A surface crowded with carboxylates is costly to cover, because each one that loses its water needs some compensation. That is the problem posed by this site on a putative beta-lactamase-inhibitor-like, PepSY-like domain-containing protein from Flavobacteriaceae. Its strands carry many glutamates and aspartates, with a few basic residues nearby and a tryptophan-bearing loop alongside.

Target sequence: MKKVILSTCIALFSLGLVAQTNTTNLPSKAQDFIKQNFASLSVSEVKENSNWKIWEDDKYEVTLSNGIELDFNENGEIIEIDSKNNEAISLSVLPTNISSYLKENYPDAQVIGWEKQKNEQEVELADGTELEFDELGKFRRID

The binder is an antibody Fv. Residues are numbered sequentially along each chain, rather than by an antibody numbering scheme.

Starting design: VH: QVQLVQSGAEVKKPGASVKVSCKAFGYNFLLYQVHWVRQAPGQGLEWVGWINPYTGITNYAQKFQGRVTMTRDTSISTAYMELSRLRSDDTAVYYCARSKGFRRALGIWGQGTMVTVSS VL: DIQMTQSPSSVSASVGDRVTIACRASESIDEKLNWYQQRPGKAPQLLIRAADDLKSGVPSRFSGSGSGTDFTLTINSLQPEDFATYYCQQSYTRRLTFGGGTKLEIK

Predicted structure:
């Protein structure tokens, strides 16, 4: 007479395993910026632009889980932040002079874009207003 | 591969309208403005206007105000330019091109769409 | 709108020559000037943005300079592929404008 003992061995691993895009090819400055400013989000895509396809300055294009896009130069410095889902970009991630100007002059505005260029910085608001600042963050004009 | 692909050539009579399409491939359509630039045979480049596909906001050259309408369908990454009350001097190649941010440098161009307006 | 005037309207040159093309704005546009090359039968291509910033992949024989109202495009040591029409374009205002073009022809 054989007793059949049914043993159920289920190894349950945490389902906290996140399908993460590999970010190790990003410069450490870019990784630190994402960790510091967007810690609650995951990276959904990293795109590295090659020299032979260049019509853009951006070396690394990073898409976050909420659809925000971050563009970094070769040294891992942030040069552009864009929201495609009408998500407001936190003023805390902008240069201090620009965030102070926006708090004072556009307190109810939603920022959907910021870009740093050689001699200027630009901010886009959700209502379509475009603001130009100099390279140090001093306001120049409304475009 | 990043590219813009335009609809085919059009032949129209004076007084009609034309709608040219520009489909974007290989990039996030919402992050780039789409411009329209025309070139009459043997002539230079003439800027018609642009649309921000995220906001839908447009800016038109003064010459075309009231005759041009730029739209987009974000679900298919396609921009459109409609020019109404066509005249023979609207005969041109119409290009779409994109820019990012505030530099408004036209880095990628479509192949062009010939629009011929003749009686 | 800002008017952009290019000169000369055409120029004849030989392979190996140095050519300078001028672009003048009707009012100051800071450095917000772009240059394009258009080969016959082709769409234009961006060469230079912000007056002097060569697009990556553009040969170093191309250079741009200027600020305010007066700008130049210089081509050192012309190559056969450089025979084309060149356009400047201002981006200072939301309503962009192009120059009339400079046709560079083989001598």
């Amino acid at each position: 007479m054989k007793k059949v003992i049914l043993s159920t061995c289920i190894a349950l691993f945490s389902l906290g395993l996140v399908a993460q895009t590999n970010t190790t090819n990003l410069p450490s400055k870019a990784q630190d910026f994402i960790k510091q400013n967007f810690a609650s989000l995951s990276v959904s895509e990293v795109k590295e632009n090659s020299n032979w396809k260049i019509w853009e300055d951006d070396k690394y294009e990073v898409t976050l889980s909420n659809g925000i896009e971050l563009d970094f130069n070769e040294n891992g410095e942030i040069i552009e932040i864009d929201s495609k889902n009408n998500e407001a970009i936190s003023l805390s991630v902008l240069p201090t002079n620009i965030s102070s100007y926006l708090k004072e002059n556009y307190p109810d505005a939603q920022v959907i874009g910021w870009e740093k260029q050689k001699n200027e910085q630009e901010v886009e608001l959700a209502d379509g207003t475009e603001l130009e600042f100099d390279e140090l963050g001093k306001f120049r004009r409304i475009d | 591969q990043v590219q813009l692909v335009q609809s085919g050539a059009e032949v129209k009579k004076p007084g009609a309208s034309v709608k040219v399409s520009c489909k974007a491939f290989g990039y996030n359509f919402l992050l780039y403005q789409v411009h329209w630039v025309r070139q009459a045979p043997g002539q230079g480049l003439e800027w018609v206007g642009w649309i921000n596909p995220y906001t839908g906001i447009t800016n038109y050259a003064q010459k075309f105000q009231g005759r041009v309408t730029m739209t987009r369908d974000t679900s298919i990454s396609t921009a459109y330019m409609e020019l109404s009350r066509l005249r023979s001097d609207d005969t041109a190649v119409y290009y779409c091109a994109r820019s990012k941010g505030f530099r408004r440098a036209l880095g990628i161009w479509g192949q062009g769409t010939m629009v011929t307006v003749s009686s | 709108d800002i008017q952009m005037t290019q000169s000369p309207s055409s120029v004849s040159a030989s392979v190996g020559d140095r050519v300078t093309i001028a672009c003048r704005a009707s009012e100051s546009i800071d450095e917000k000037l772009n240059w394009y090359q258009q080969r016959p039968g082709k769409a234009p291509q961006l060469l230079i943005r912000a007056a002097d910033d060569l697009k990556s992949g553009v040969p170093s024989r191309f250079s741009g300079s200027g600020s305010g109202t007066d700008f130049t495009l210089t081509i050192n040591s012309l190559q056969p592929e450089d025979f084309a029409t060149y356009y400047c374009q201002q981006s200072y205002t939301r309503r962009l404008t192009f120059g009339g073009g400079t046709k560079l022809e083989i001598k």

Every structure and outcome described here is computed, and none has been measured. Each step makes one edit to the working design, the best variant up to that point.

## Step 1: light-chain Ser56 to Val

Light-chain Ser56, in CDR-L2, rests against Ile54 in the target's tryptophan-bearing loop. With Val in its place, the prediction comes out level. The new side chain lies against target Lys53 instead, apparently trading one loop contact for another of similar worth. Ser stays.

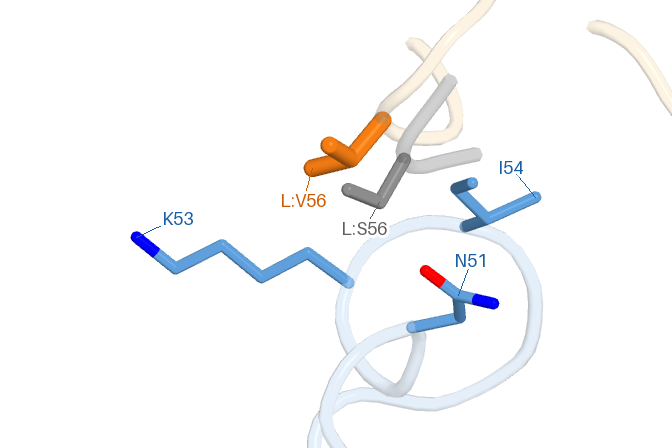
Light-chain Ser56 to Val, with the old side chain in gray, the new one in orange, and target Asn51, Lys53 and Ile54 in blue. These views use one predicted model apiece and draw its polar contacts as dashes; the text counts only contacts that most of the models share.

## Step 2: light-chain Lys32 to Asn

In CDR-L1, light-chain Lys32 forms salt bridges with target Glu120, Glu122 and Glu132, while sitting near the like charge of target Arg141. The Asn variant comes out behind in the prediction. It yields no reliable pose, so its contacts cannot be read, but a short, neutral amide is probably a poor partner for clustered carboxylates. The edit is dropped.

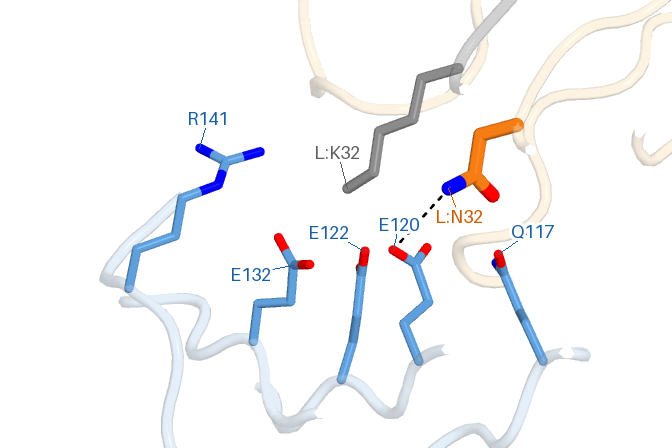
Light-chain Lys32 to Asn, shown with target Glu120, Glu122, Glu132 and Arg141.

## Step 3: light-chain Arg94 to Tyr

Light-chain Arg94, in CDR-L3, lies against target Asp143 and hydrogen-bonds to its backbone. Changing it to Tyr puts the design far behind in the prediction. The modelled complex is too uncertain to assign contacts. A rigid, neutral ring likely cannot replace a flexible, positive hydrogen-bond donor here, and the working design keeps Arg.

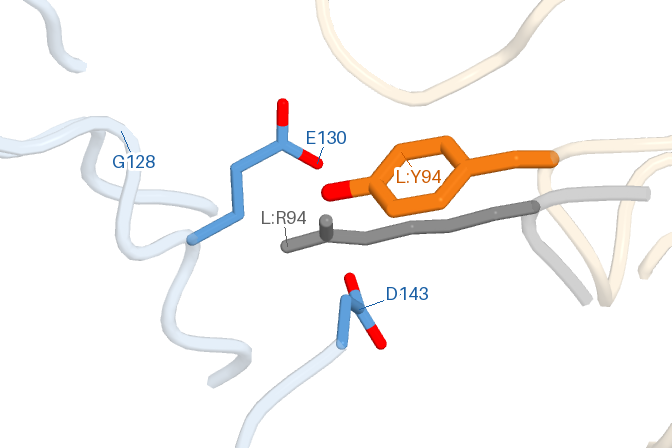
Light-chain Arg94 to Tyr, shown with target Gly128, Glu130 and Asp143.

## Step 4: light-chain Arg49 to Ile

The framework residue Arg49 of the light chain makes a salt bridge with target Asp57. Ile comes out about even with it in the prediction, and only grazes target Trp55. Elsewhere, light-chain Leu46 meets that tryptophan and heavy-chain Arg103 gains a hydrogen bond to target Gln117, while contacts with target Glu122 and Glu124 are lost. The original salt bridge seems dispensable or compensated, but the edit is not kept.

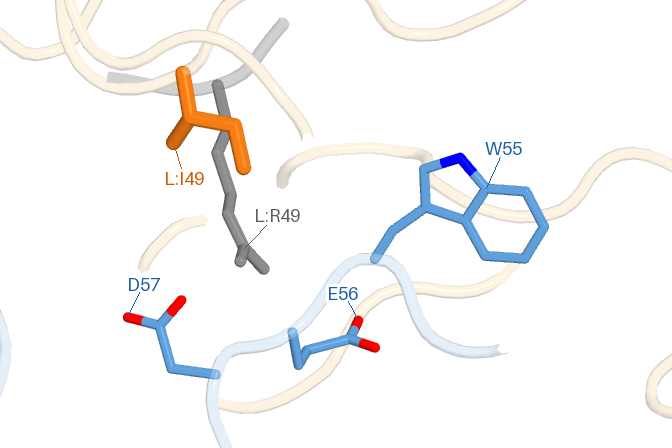
Light-chain Arg49 to Ile, beside target Trp55, Glu56 and Asp57.

## Step 5: light-chain Lys32 to Arg

This edit puts a guanidinium group where light-chain Lys32 pairs with target Glu120, Glu122 and Glu132. The variant comes out ahead in the prediction and becomes the working design.

Arg keeps the bridges to target Glu120 and Glu132 and lies near target Arg140 and Arg141, which is no obvious local improvement. The gain may come from shifts elsewhere: heavy-chain Phe102 adds a backbone hydrogen bond to target Glu122, and heavy-chain Lys100 switches a salt bridge from target Asp58 to Asp82. Some heavy-chain packing is also lost, so the cause is uncertain.

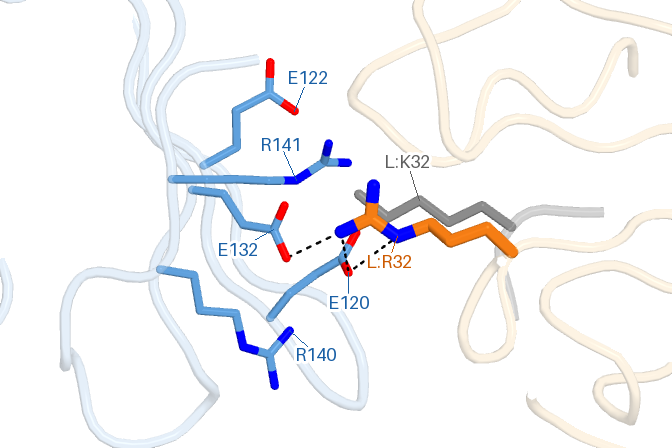
Light-chain Lys32 to Arg, among target Glu120, Glu122, Glu132, Arg140 and Arg141.

## Step 6: heavy-chain Phe102 to Trp

Heavy-chain Phe102, in CDR-H3, now touches target Glu122, Glu130, Glu132 and Asp143. Enlarging it to Trp leaves the design behind in the prediction. The indole keeps these neighbours and adds target Glu120, and a side-chain hydrogen bond to target Glu122 replaces the backbone one. The contacts do not explain the setback, though burying more acidic surface may carry a cost. Phe is retained.

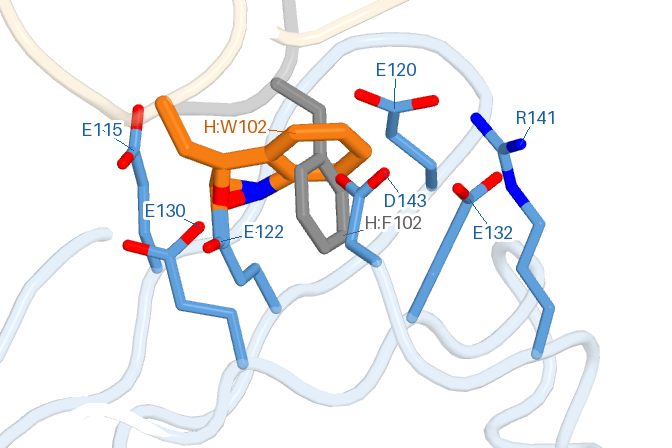
Heavy-chain Phe102 to Trp, with target Glu120, Glu122, Glu130, Glu132 and Asp143.

## Step 7: heavy-chain Gly101 to Val

Also in CDR-H3, heavy-chain Gly101 makes only glancing contact with target Glu115 and Glu122. Val moves the design ahead in the prediction and is carried forward.

The new side chain rests on target Glu124 and Glu130. Next to it, heavy-chain Phe102 gains contact with target Glu115, Val123 and Glu124 while giving up its backbone hydrogen bond, and heavy-chain Lys100 loses contact with target Glu80 and Asp82. Val plausibly fills space and restricts a flexible loop, helping the adjacent ring settle on the strands.

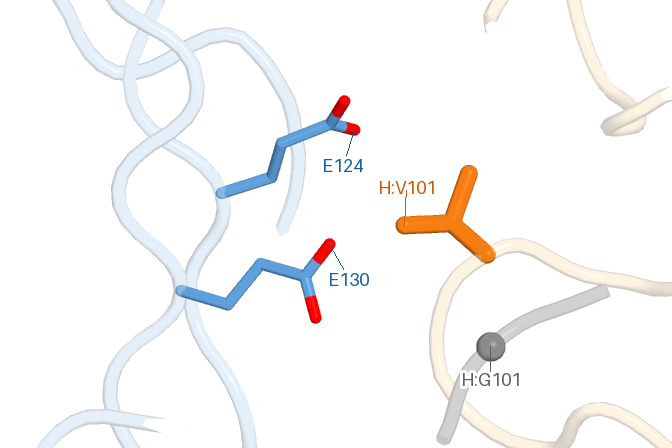
Heavy-chain Gly101 to Val, with the old binder laid onto the new pose beside target Glu124 and Glu130.

## Step 8: light-chain Ser56 to Thr

In the working design, light-chain Ser56 just brushes target Asn51 and Ile54. Thr, which adds a methyl group and keeps the hydroxyl, comes out neither ahead nor behind in the prediction. It leans on target Trp52, a contact that seems to add little, so Ser remains.

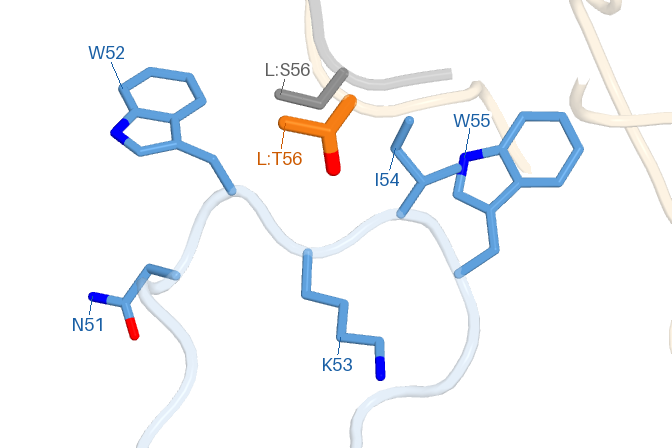
Light-chain Ser56 to Thr, beside the target loop from Asn51 to Trp55.

## Step 9: light-chain Arg49 to Tyr

Light-chain Arg49 now lies against target Trp55 and hydrogen-bonds to its backbone. The prediction for Tyr is essentially a tie, and Arg stays. The phenol hardly reaches the tryptophan, so no substantial aromatic packing results. Together with the Ile variant, this suggests that the position does not depend on a positive charge.

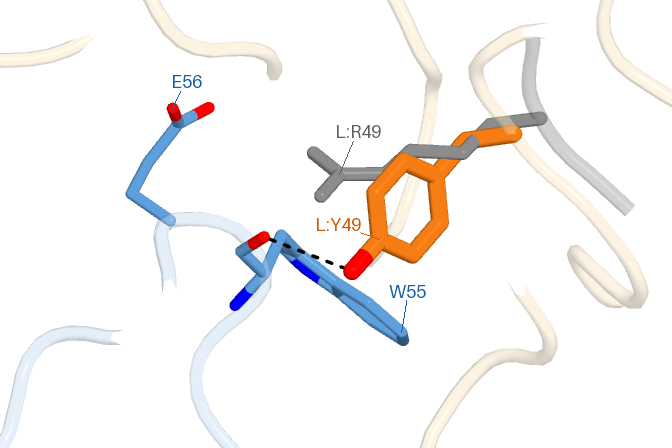
Light-chain Arg49 to Tyr, near target Trp55 and Glu56.

## Step 10: heavy-chain Phe102 to Tyr

The ring of heavy-chain Phe102 covers target Glu115, Glu122, Val123 and Glu124. Adding a hydroxyl to make Tyr leaves the design level in the prediction. Tyr still sits on target Glu122 and Glu124, which suggests that a six-membered ring supplies the useful packing either way. The working design is unchanged.

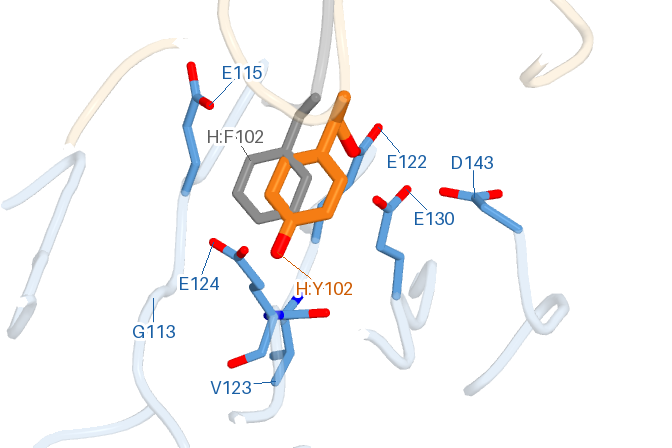
Heavy-chain Phe102 to Tyr, with target Glu115, Glu122, Val123 and Glu124.

## Step 11: light-chain Asp53 to Glu

Light-chain Asp53, in CDR-L2, touches target Trp55 and hydrogen-bonds to it through its own backbone. Lengthening it to Glu makes no clear difference to the prediction. The packing persists without the hydrogen bond, so that bond appears to matter little. Asp is kept.

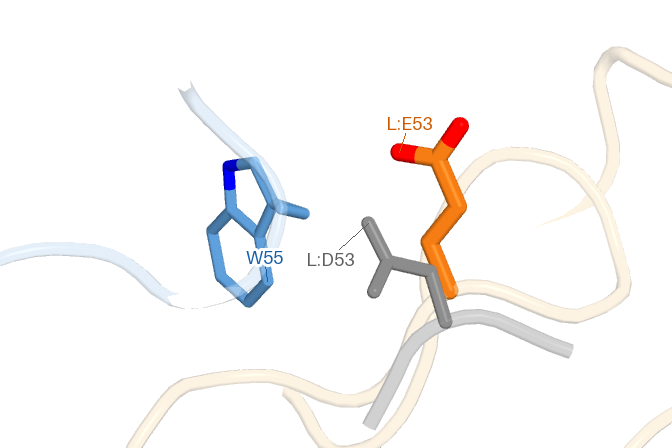
Light-chain Asp53 to Glu, next to target Trp55.

## Step 12: heavy-chain Arg103 to Thr

In the current model, heavy-chain Arg103 of CDR-H3 lies along target Gln117. The Thr variant draws even in the prediction and is not adopted. Its short side chain only skims target Glu115 and Gln117, implying that the reach and charge of Arg bring little net benefit here.

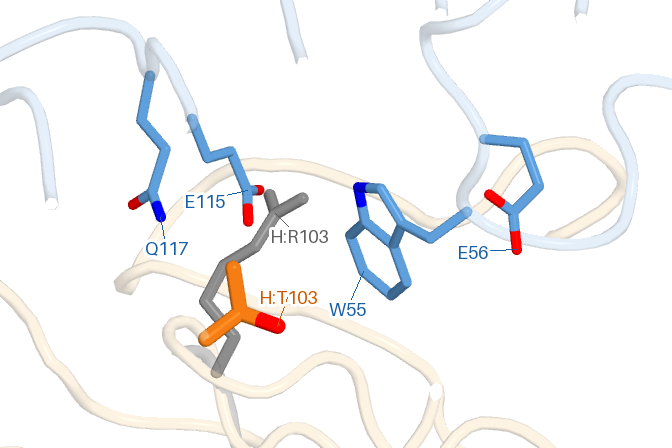
Heavy-chain Arg103 to Thr, with target Trp55, Glu56, Glu115 and Gln117.

## Step 13: light-chain Arg32 to Lys

Light-chain Arg32 at this point bridges target Glu120, Glu122 and Glu132, close to target Arg141. The edit restores the starting Lys, now alongside heavy-chain Val101. In the prediction this combination comes out ahead, and it becomes the working design.

Lys pairs with target Glu120 and Glu132 and remains near target Arg141, so the contacts do not explain why the order of step 5 is reversed. The altered CDR-H3 may change which cation fits best, or the difference may reflect variation between predictions.

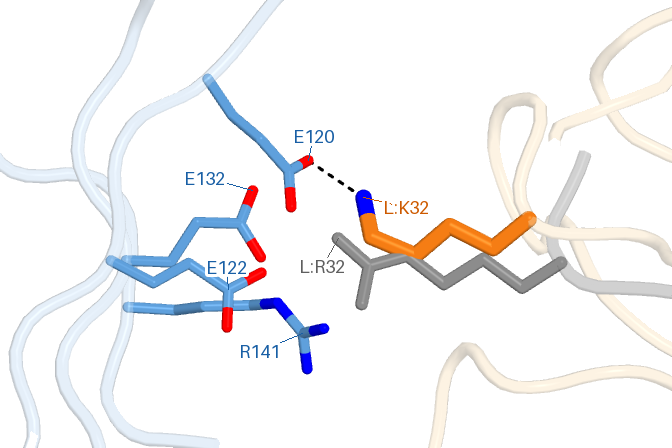
Light-chain Arg32 to Lys, among target Glu120, Glu122, Glu132 and Arg141.

## Step 14: heavy-chain Arg103 to Gly

Heavy-chain Arg103 now forms salt bridges with target Asp57 and Glu115 as well as touching target Gln117. With the side chain removed, the design holds level in the prediction. Gly makes no lasting contact, but heavy-chain Lys100 takes up target Glu115, and heavy-chain Phe102 and light-chain Arg94 also gain contacts. These adjustments may offset the loss. Arg stays in the working design.

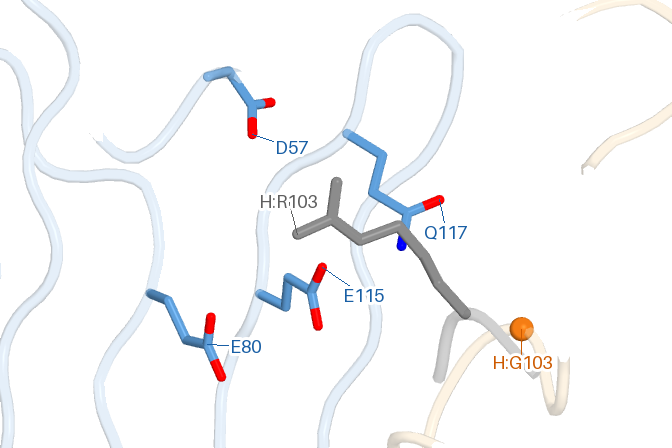
Heavy-chain Arg103 to Gly, with target Asp57, Glu80, Glu115 and Gln117.

## Step 15: light-chain Arg94 to Ser

Light-chain Arg94 lies across target Glu130 and Asp143, forming a salt bridge with the former and a hydrogen bond to the backbone of target Gly128. Ser falls far behind in the prediction and is discarded. It has no persistent contact with the target, and a new hydrogen bond from heavy-chain Tyr54 to target Asn86 evidently does not compensate. Since both small Ser and bulky Tyr fare poorly, this position probably needs charge and reach together.

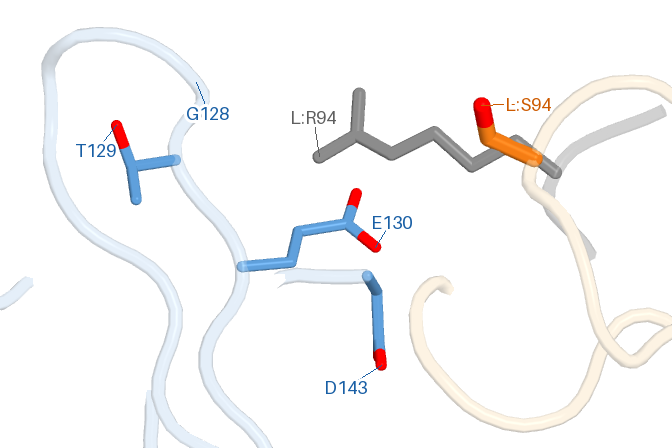
Light-chain Arg94 to Ser, with target Gly128, Thr129, Glu130 and Asp143.

## Step 16: light-chain Ser56 to Met

Light-chain Ser56 currently rests on target Trp52. The longer, nonpolar Met comes out on a par with it in the prediction and touches the same residue. As with Val and Thr, extra hydrophobic surface seems to earn nothing at this position, and Ser is retained.

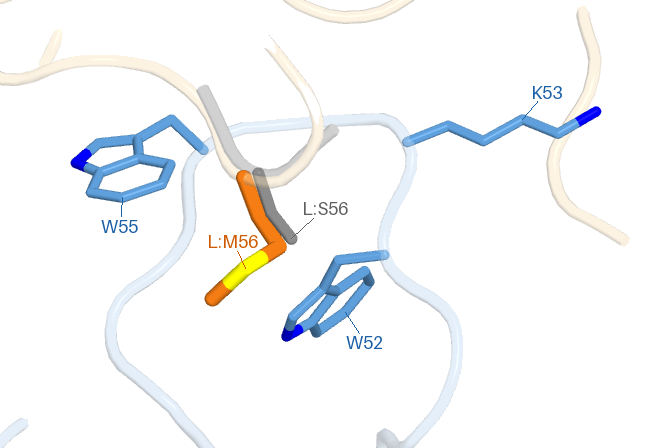
Light-chain Ser56 to Met, beside target Trp52, Lys53 and Trp55.

## Step 17: heavy-chain Phe102 to Asp

Heavy-chain Phe102 spans the target's strands, from Gly113, Trp114 and Glu115 to Glu122, Val123 and Glu124. Replacing it with Asp sends the design far behind in the prediction. Asp touches target Glu115 and Glu122 and hydrogen-bonds to target Gln117, but brings its negative charge close to that of target Glu115. Repulsion and the loss of broad ring packing probably both contribute. Phe stays.

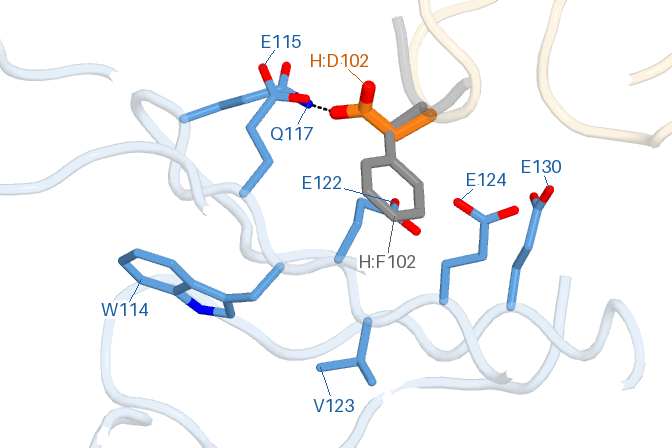
Heavy-chain Phe102 to Asp, with target Trp114, Glu115, Gln117, Glu122 and Glu124.

## What the target asks of a binder

The best design overall is the working design from step 13. Because light-chain position 32 returns to Lys, it differs from the start only by heavy-chain Gly101 to Val. That edit alone puts it far ahead of the start in the prediction, and its interface is modelled with confidence.

Final design: VH: QVQLVQSGAEVKKPGASVKVSCKAFGYNFLLYQVHWVRQAPGQGLEWVGWINPYTGITNYAQKFQGRVTMTRDTSISTAYMELSRLRSDDTAVYYCARSKVFRRALGIWGQGTMVTVSS VL: DIQMTQSPSSVSASVGDRVTIACRASESIDEKLNWYQQRPGKAPQLLIRAADDLKSGVPSRFSGSGSGTDFTLTINSLQPEDFATYYCQQSYTRRLTFGGGTKLEIK

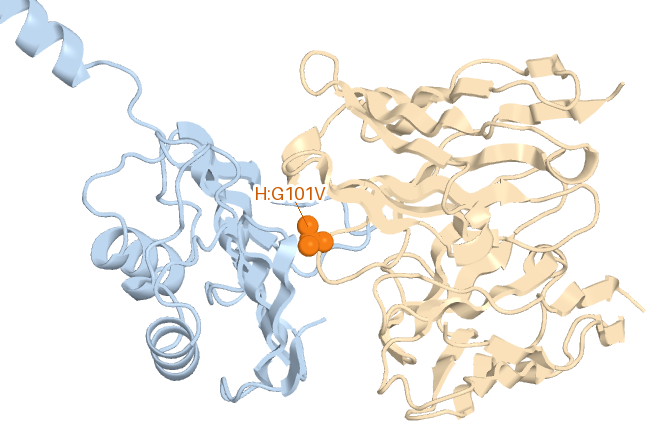
The whole final complex, with the target in pale blue, the binder in pale orange and heavy-chain Val101 as orange spheres.

The predictions favor a compact nonpolar patch on the target's strands, supported by well-placed positive charges. Heavy-chain position 101 does better with Val than with Gly, and heavy-chain position 102 suits Phe or Tyr. Light-chain position 94 favors Arg, reaching target Gly128, Glu130 and Asp143. Light-chain position 32 favors a cation facing target Glu120 and Glu132, with no consistent preference between Lys and Arg. Heavy-chain Lys100 and Arg104 form further modelled salt bridges, although no edit tests them.

Not every salt bridge carries equal weight. Light-chain Arg49 and heavy-chain Arg103 can each be replaced with little predicted change, and the edits at light-chain positions 53 and 56, beside the tryptophan-bearing loop, are likewise neutral. For predicted binding, the things to avoid are removing the positive charge at light-chain position 32 or 94, enlarging heavy-chain Phe102 to Trp, and putting a carboxylate where that ring meets the target's glutamates.